# A minibinder on a hydrogenase maturation protease

The surface covered by the starting binder combined a largely hydrophobic patch, rich in methionine and other aliphatic side chains, with a neighbouring stretch of exposed backbone. It belonged to a hydrogenase maturation protease from the TACK group of archaea.

Target sequence: MKYLIACLGSPLMGDDSIGLAVAHELAKRGYEVVACGSDLSPVLTRMEDIDLLIVVDAIDLGAKPGSVFVLKLEEVNEVPARTSHTIGVISMLKIMMKVFQKPMDTYLVGVQPERVKHSTELTPKVRLAINEVVVKVEELIKEFQENKS

Starting binder, 74 residues: QPWYTLEPNGANGDGEPTITFREPTKPFTVAEFEAIKAEVRRRFRRLIKATSSAEKERIQREIFDYVDANGMPI

In silico complex, binder last:
């Protein structure tokens, strides 16, 4: 089984940096993780070799700040058009899934941001979501490894 | 409040707009679909090699435009 965790984030844009904080924590726990900037290009070289992709990002769905979402991309047909970032990430993931021939499970684990402005800090509600995101990512990997029957 | 659809579709016009990811409405032959994928892969290779944020953004827009023209709108 081969997995990759791709964490998106801009380090100077407040809650948009949640993926970088999660990447740091997952790397400390020994997971295969790549910290991406604003785009998924670091993942493209790995797409044909992985069986599971988990993308972590700040995703604005109009929910309560700090809410954590787990989306199986194969099942996502509609998203709110709240920000161009969210549209771009999900669209690129869907394109990647259609282009690469190897079947792959792809999940987006998102955190609802509160503030995306020039800042080096996460808001308290989003900072508290880090542990929940880590647990969700660990559960997805565990379930994937166990569901080979 | 299923998180897949926070608002009714944009046809109702009352809530925030929602994008719908659509499957192609016409069948593709295997050869046609492979040609589309090959063209997108060429742009992926350019994206991997790109070193500036501006170049990456431009290539990503080119990918979205190509996909939309061939029946995968955003």
């Amino acid at each position: 089984m081969k997995y990759l965790i791709a964490c998106l984030g801009s380090p100077l844009m407040g809650d948009d940096s949640i993926g970088l904080a999660v990447a740091h924590e997952l790397a400390k726990r020994g997971y295969e993780v790549v910290a991406c900037g604003s785009d998924l290009s670091p993942v493209l070289t790995r797409m044909e070799d992985i069986d599971l992709l988990i993308v972590v990002d700040a995703i604005d769905l109009g929910a309560k700040p700090g809410s954590v979402f787990v989306l199986k991309l194969e099942e996502v047909n509609e998203v709110p058009a709240r920000t161009s970032h969210t549209i771009g990430v999900i669209s690129m993931l869907k394109i990647m899934m259609k282009v690469f021939q190897k079947p792959m499970d792809t999940y987006l684990v998102g955190v609802q941001p509160e503030r995306v402005k020039h800042s080096t800090e996460l808001t308290p509600k989003v900072r508290l979501a880090i542990n929940e995101v880590v647990v969700k990512v660990e559960e997805l990997i565990k379930e994937f490894q166990e569901n080979k029957s | 409040q299923p998180w897949y659809t926070l608002e009714p579709n944009g046809a109702n016009g009352d809530g925030e707009p929602t994008i719908t990811f659509r499957e192609p409405t016409k069948p593709f032959t295997v050869a046609e679909f492979e040609a589309i994928k090959a063209e997108v892969r060429r742009r992926f290779r350019r994206l991997i090699k790109a070193t500036s944020s501006a170049e990456k953004e431009r290539i990503q827009r080119e990918i979205f435009d190509y996909v939309d023209a061939n029946g995968m709108p955003i």

The binder's two helices lay over target Leu44, Met92, Ile95 and Val99, while its second strand and the preceding loop formed backbone hydrogen bonds with target Asn77, Val79 and Ala81. Each mutant was built on the running best and compared with it. All structures and binding outcomes here were computed predictions, not measurements.

## The strand and the helical face

T20L/F44Y was predicted to bind far more weakly, and no reliable pose emerged. Binder Thr20 had hydrogen-bonded to target Glu78, which a leucine side chain cannot do. Phe44, on the first helix, had nestled among target Leu44, Met92, Met96, Val99 and Phe100, where a tyrosine hydroxyl might lack a partner. Either change could have been responsible.

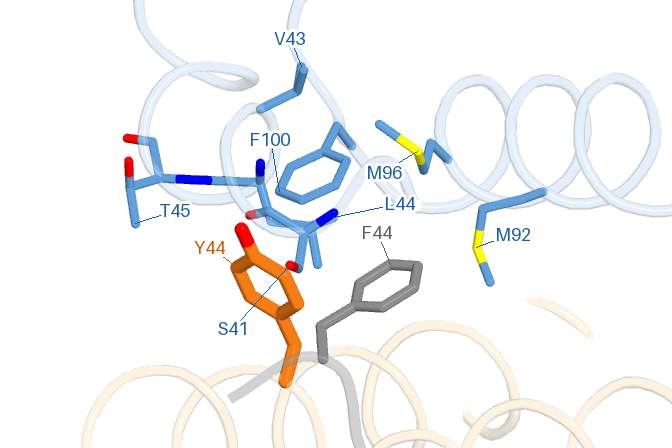
F44Y laid onto the earlier pose near target Leu44, Met92 and Phe100, with the old side chain gray, the new one orange and target residues blue. Dashes in these pictures mark polar contacts in a single prediction; the text goes by what most predictions agree on, which may be fewer bonds.

With F21T/R41A, the modelled interface deteriorated. Binder Phe21 had rested against target Val79, Ile90 and Lys94, and Arg41 had hydrogen-bonded to the Val99 backbone. Threonine made no lasting contact, and alanine only grazed Val99. The binder shifted, losing its backbone bonds to target Val79 and Ala81.

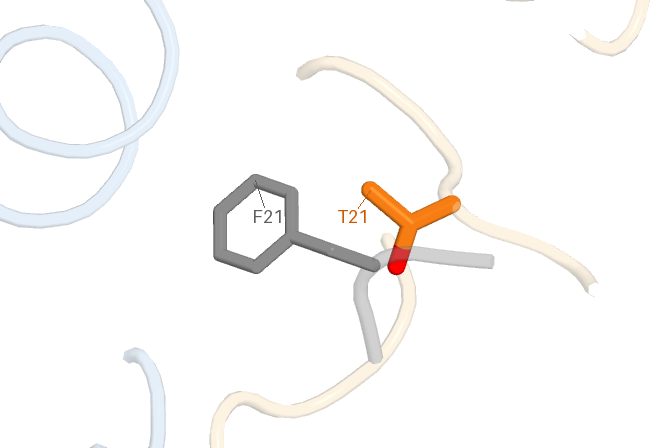
F21T, with the old binder laid onto the new pose and no target residue close enough to draw.

P17S/T18V left predicted binding about the same and was not kept. Binder Ser17 preserved the backbone bond to target Ala81, which needs no particular side chain, and Val18, shaped much like threonine, still leaned on target Glu78.

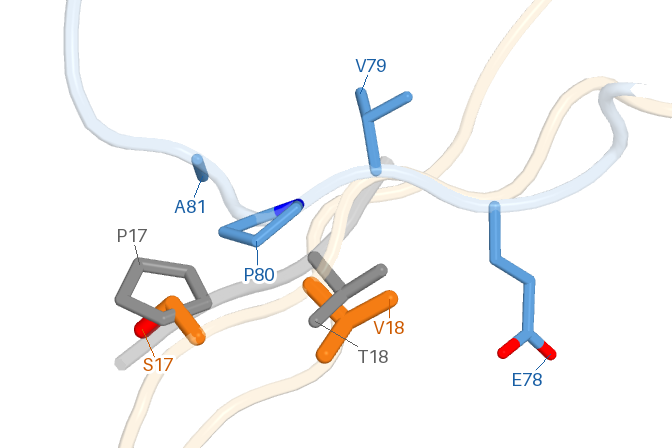
P17S and T18V beside target Glu78, Val79, Pro80 and Ala81.

F44M/I63Y was expected to reduce affinity sharply, and the binder could not be placed reliably. Methionine replaced the rigid ring of binder Phe44 with a flexible chain. On the second helix, tyrosine may have been too bulky where Ile63 had met target Met92 and Ile95.

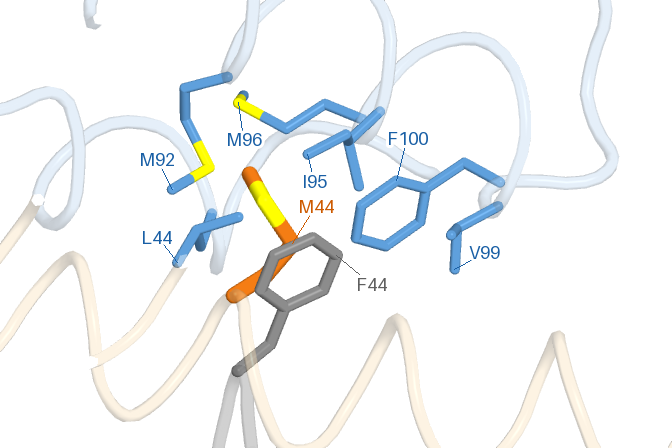
F44M laid onto the earlier pose among target Leu44, Met92, Met96 and Phe100.

A11P/K37L was predicted to bind more weakly. The binder's new loop proline brushed target Glu78, and Leu37 kept lysine's contact with Val99 while adding Gln101. Binder Phe21, however, slipped off target Asn77 and Val79, perhaps because proline reshaped the nearby loop.

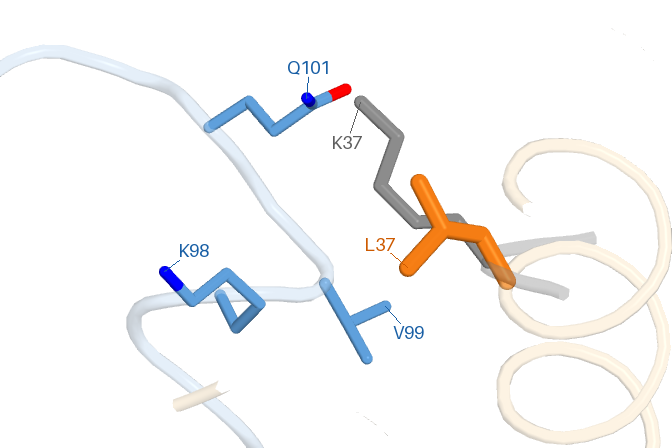
K37L beside target Lys98, Val99 and Gln101.

## The loops and outlying positions

The modelled interface improved with E23D/I74R, which became the running best. Binder Glu23 had lacked a steady partner, whereas Asp23 formed a salt bridge with target Lys98. At the binder's C-terminus, Ile74 had only skimmed target Ser91; arginine hydrogen-bonded to it and lay against Ile95.

The pose also shifted. Backbone bonds to target Val79 and Ala81 and a salt bridge to Arg82 disappeared, while binder Trp3 settled onto target Leu73, Glu74 and Met97. The new contacts apparently outweighed the old.

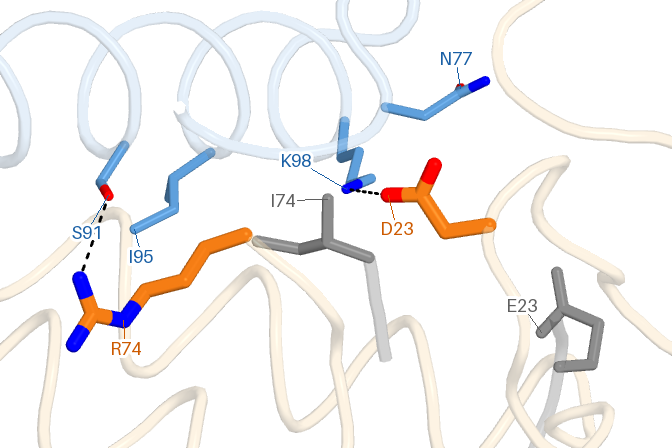
I74R and E23D near target Ser91, Ile95 and Lys98, with the old binder laid onto the new pose.

T5V/R43L was expected to enhance affinity and was carried forward. Neither position, on the binder's first strand and first helix, touched the target steadily before or after. Binder Trp3 gained a contact with target Lys98, but the contacts did not reveal how the mutations helped.

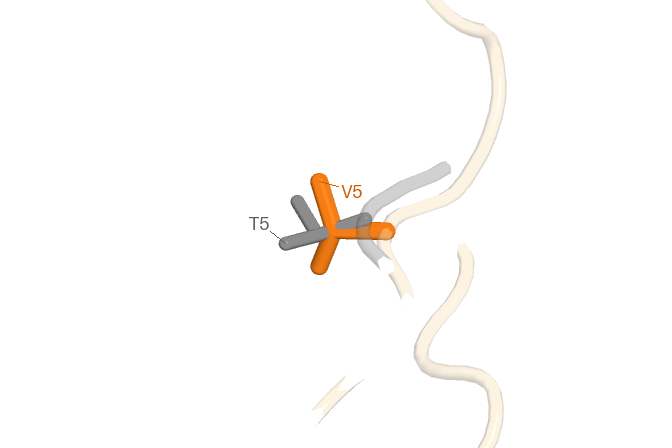
T5V, with no target residue close enough to draw.

## Along the first helix and the strands

For F21R/L47F, predicted binding was far weaker. Binder Phe21 now rested on target Lys98; arginine lost that contact, possibly through charge repulsion. The larger Phe47 kept leucine's contact with target Leu44 but traded Ser41 for Met92. Binder Trp3 also came away from target Leu73, Glu74 and Met97.

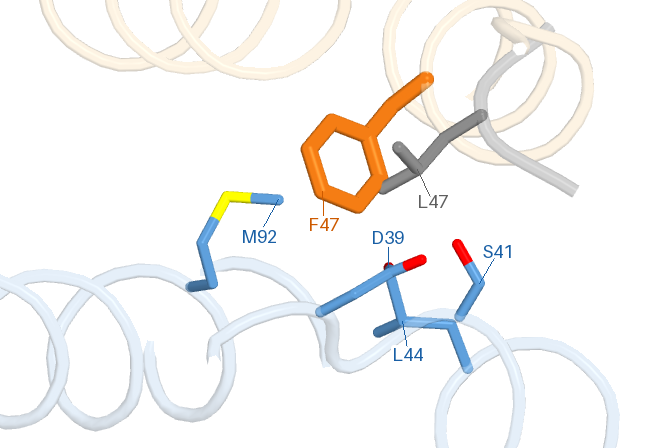
L47F near target Asp39, Ser41, Leu44 and Met92.

E34D/I48R was expected to reduce affinity. Binder position 34 stayed clear of the target. Ile48 had covered target Leu44 and Thr45, but arginine kept only Thr45, and binder Leu47 lost Leu44 too. A charged side chain probably suited this hydrophobic edge poorly.

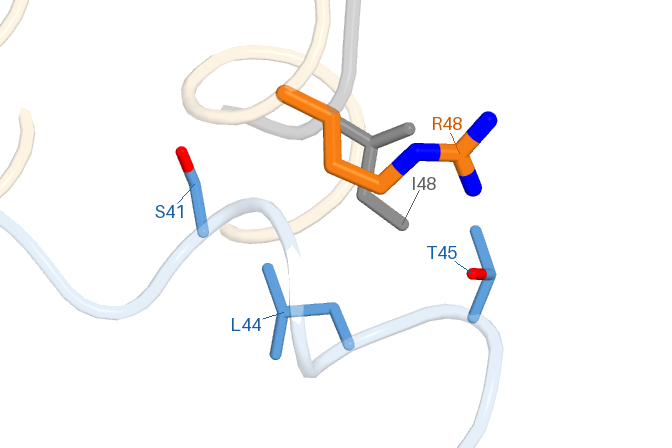
I48R beside target Ser41, Leu44 and Thr45.

The modelled interface deteriorated severely with K37Y/V40Y, leaving no dependable pose. Binder Lys37 and Val40, a helical turn apart, had both touched target Val99. Two aromatic rings may have crowded that spot.

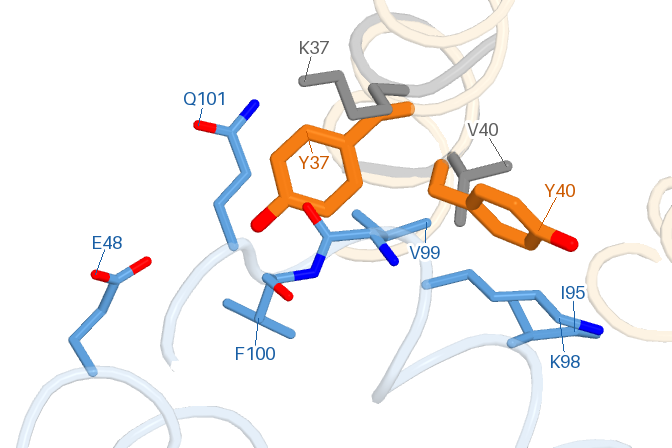
K37Y and V40Y laid onto the earlier pose near target Ile95, Val99 and Phe100.

Y4N/V40L was predicted to bind more weakly. Binder Leu40 reached target Ile95 as well as Val99, but Asn4 lost tyrosine's faint contacts with Lys98 and Gln101. Neighbouring Trp3 left target Leu73, Glu74 and Met97, suggesting that Tyr4 had helped position it.

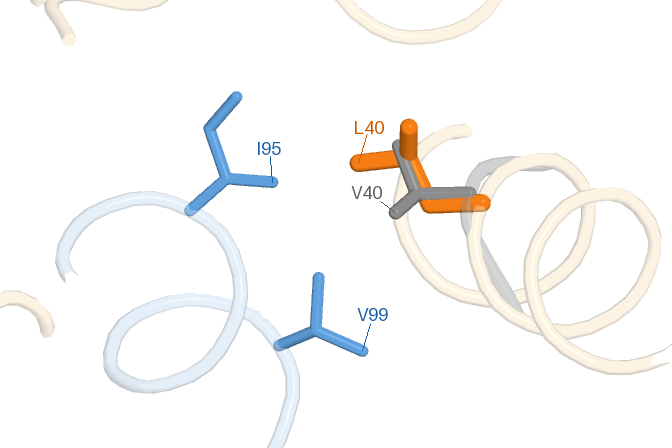
V40L beside target Ile95 and Val99.

With F21W/R22L, expected affinity fell. Binder Trp21 still lay against target Lys98, while Leu22 gave up arginine's light touch on Glu74. Lys98 lost both its contact with binder Trp3 and its salt bridge to Asp23, so the larger ring may have disturbed that cluster.

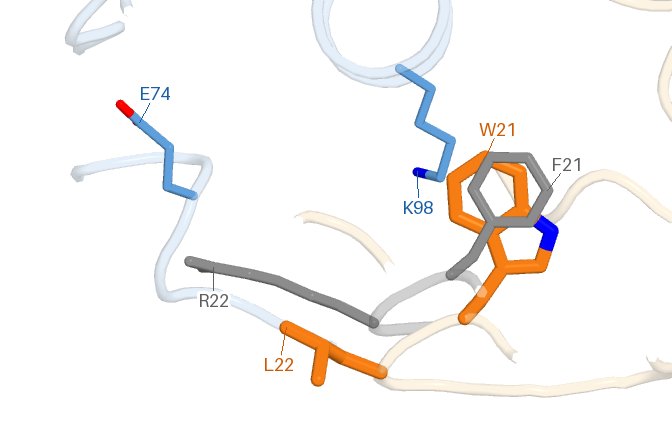
F21W and R22L near target Glu74 and Lys98.

I48M/V67F was predicted to bind much more weakly, with no trustworthy placement. Binder Ile48 had fitted against target Leu44 and Thr45, and Val67, on the second helix, against Ile95. Both replacements were hydrophobic, which pointed to shape as the likelier problem.

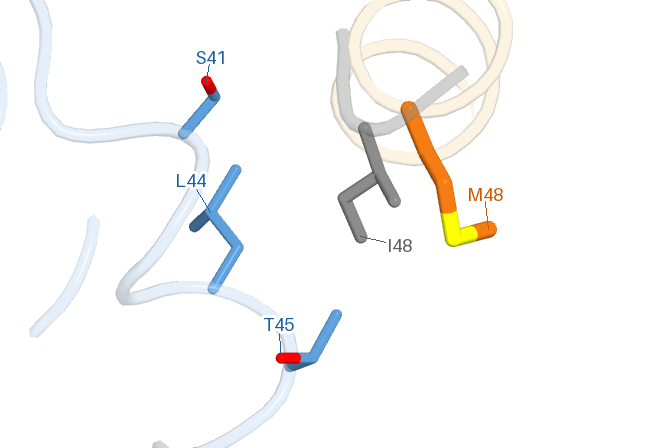
I48M laid onto the earlier pose beside target Ser41, Leu44 and Thr45.

## The binder's termini and the Val99 rim

V5T/R74I, which restored two starting residues, was expected to reduce affinity greatly. Binder position 5 remained out of contact. Ile74 still touched target Ser91 and Ile95 but could not supply arginine's hydrogen bond, and binder Trp3 lost Leu73. The bond plausibly mattered, though the paired mutations prevented a firm attribution.

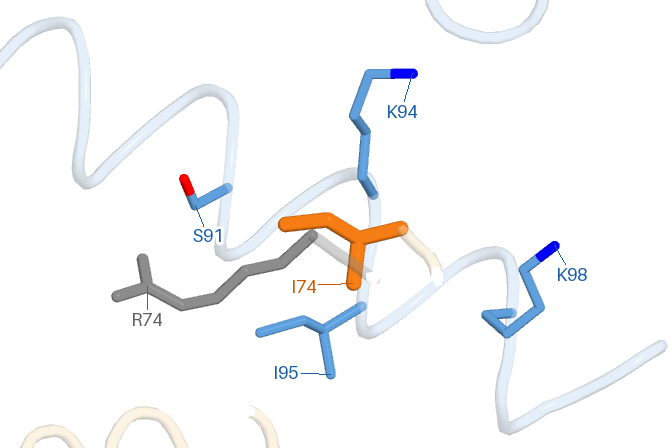
R74I near target Ser91, Lys94, Ile95 and Lys98.

P24G/R41H was predicted to bind more tightly and became the running best. Binder His41 kept arginine's hydrogen bond to the target's Val99 backbone and its contacts with Val99 and Phe100. It gave up a salt bridge that Arg41 had by then formed with target Glu48, and binder Lys56 lost its bond to target Ser41. Loop position 24 had no steady contact either way, so the contacts left the gain unexplained.

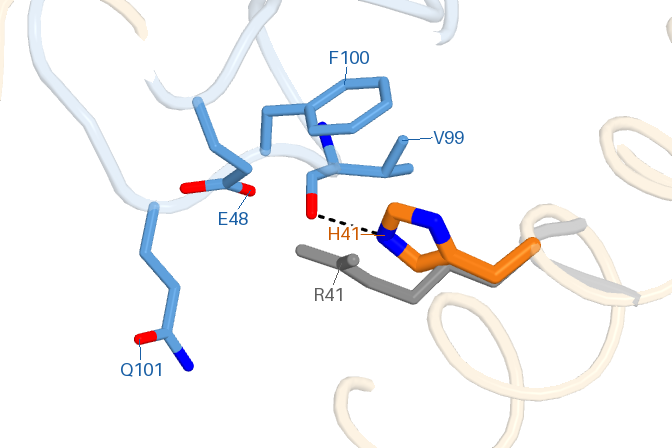
R41H near target Glu48, Val99, Phe100 and Gln101.

With W3F/K37L, the modelled interface deteriorated drastically, and no convincing pose remained. Binder Trp3 had spanned target Leu73, Glu74, Lys94, Met97 and Lys98, a surface that phenylalanine would cover less fully. Leucine again replaced Lys37 beside target Val99; it had also appeared in an earlier mutant predicted to bind more weakly, so it may have contributed.

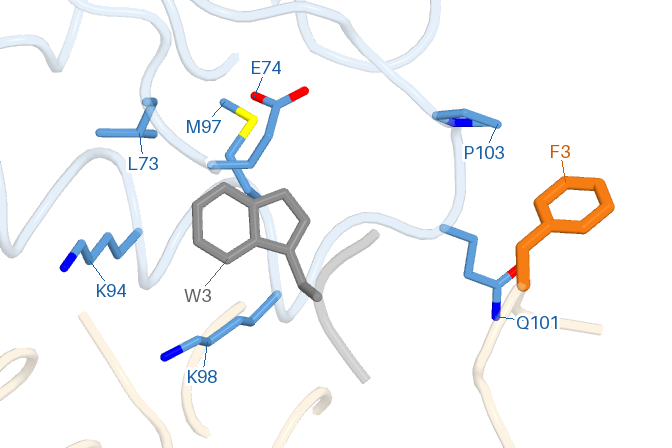
W3F laid onto the earlier pose near target Leu73, Glu74, Met97 and Lys98.

## What this surface asks of a binder

The best design overall carried T5V/E23D/P24G/R41H/R43L/I74R. It had a confidently modelled interface and was predicted to bind far more tightly than the start.

Final binder: QPWYVLEPNGANGDGEPTITFRDGTKPFTVAEFEAIKAEVHRLFRRLIKATSSAEKERIQREIFDYVDANGMPR

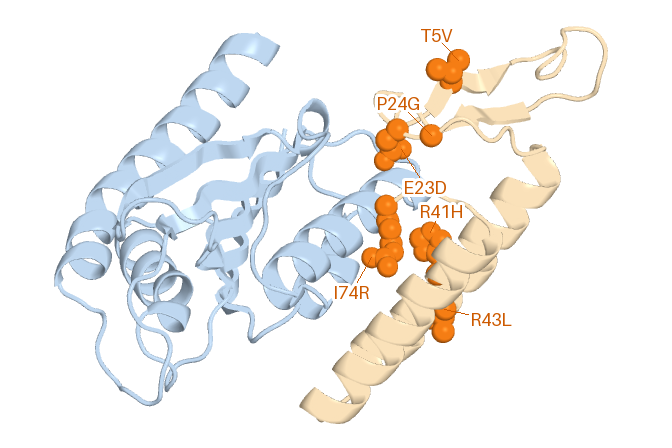
The whole final complex, with the target pale blue, the binder pale orange and side chains that differ from the start as orange spheres.

The predictions favored a closely fitted hydrophobic centre. Binder Phe44 filled the patch formed by target Leu44, Met92, Met96, Val99 and Phe100, and Phe64 lay over Gly88, Ser91, Met92 and Ile95. Compact aliphatic residues at binder positions 40, 47, 48, 63 and 67 surrounded them.

At the rim, the favored binder placed a broad tryptophan at position 3, with Phe21 and acidic Asp23 against target Lys98. It offered hydrogen-bond donors at position 41 for the Val99 backbone and at position 74 for Ser91, while Lys56 paired with target Asp39. The original backbone pairing along the strand was dispensable in the models.

Because mutations came in pairs, the cautions remained inferences. The predictions argued against enlarging the aliphatic contacts into aromatic rings, putting a positive charge at binder position 21 or 48, replacing Phe44, and dislodging Trp3.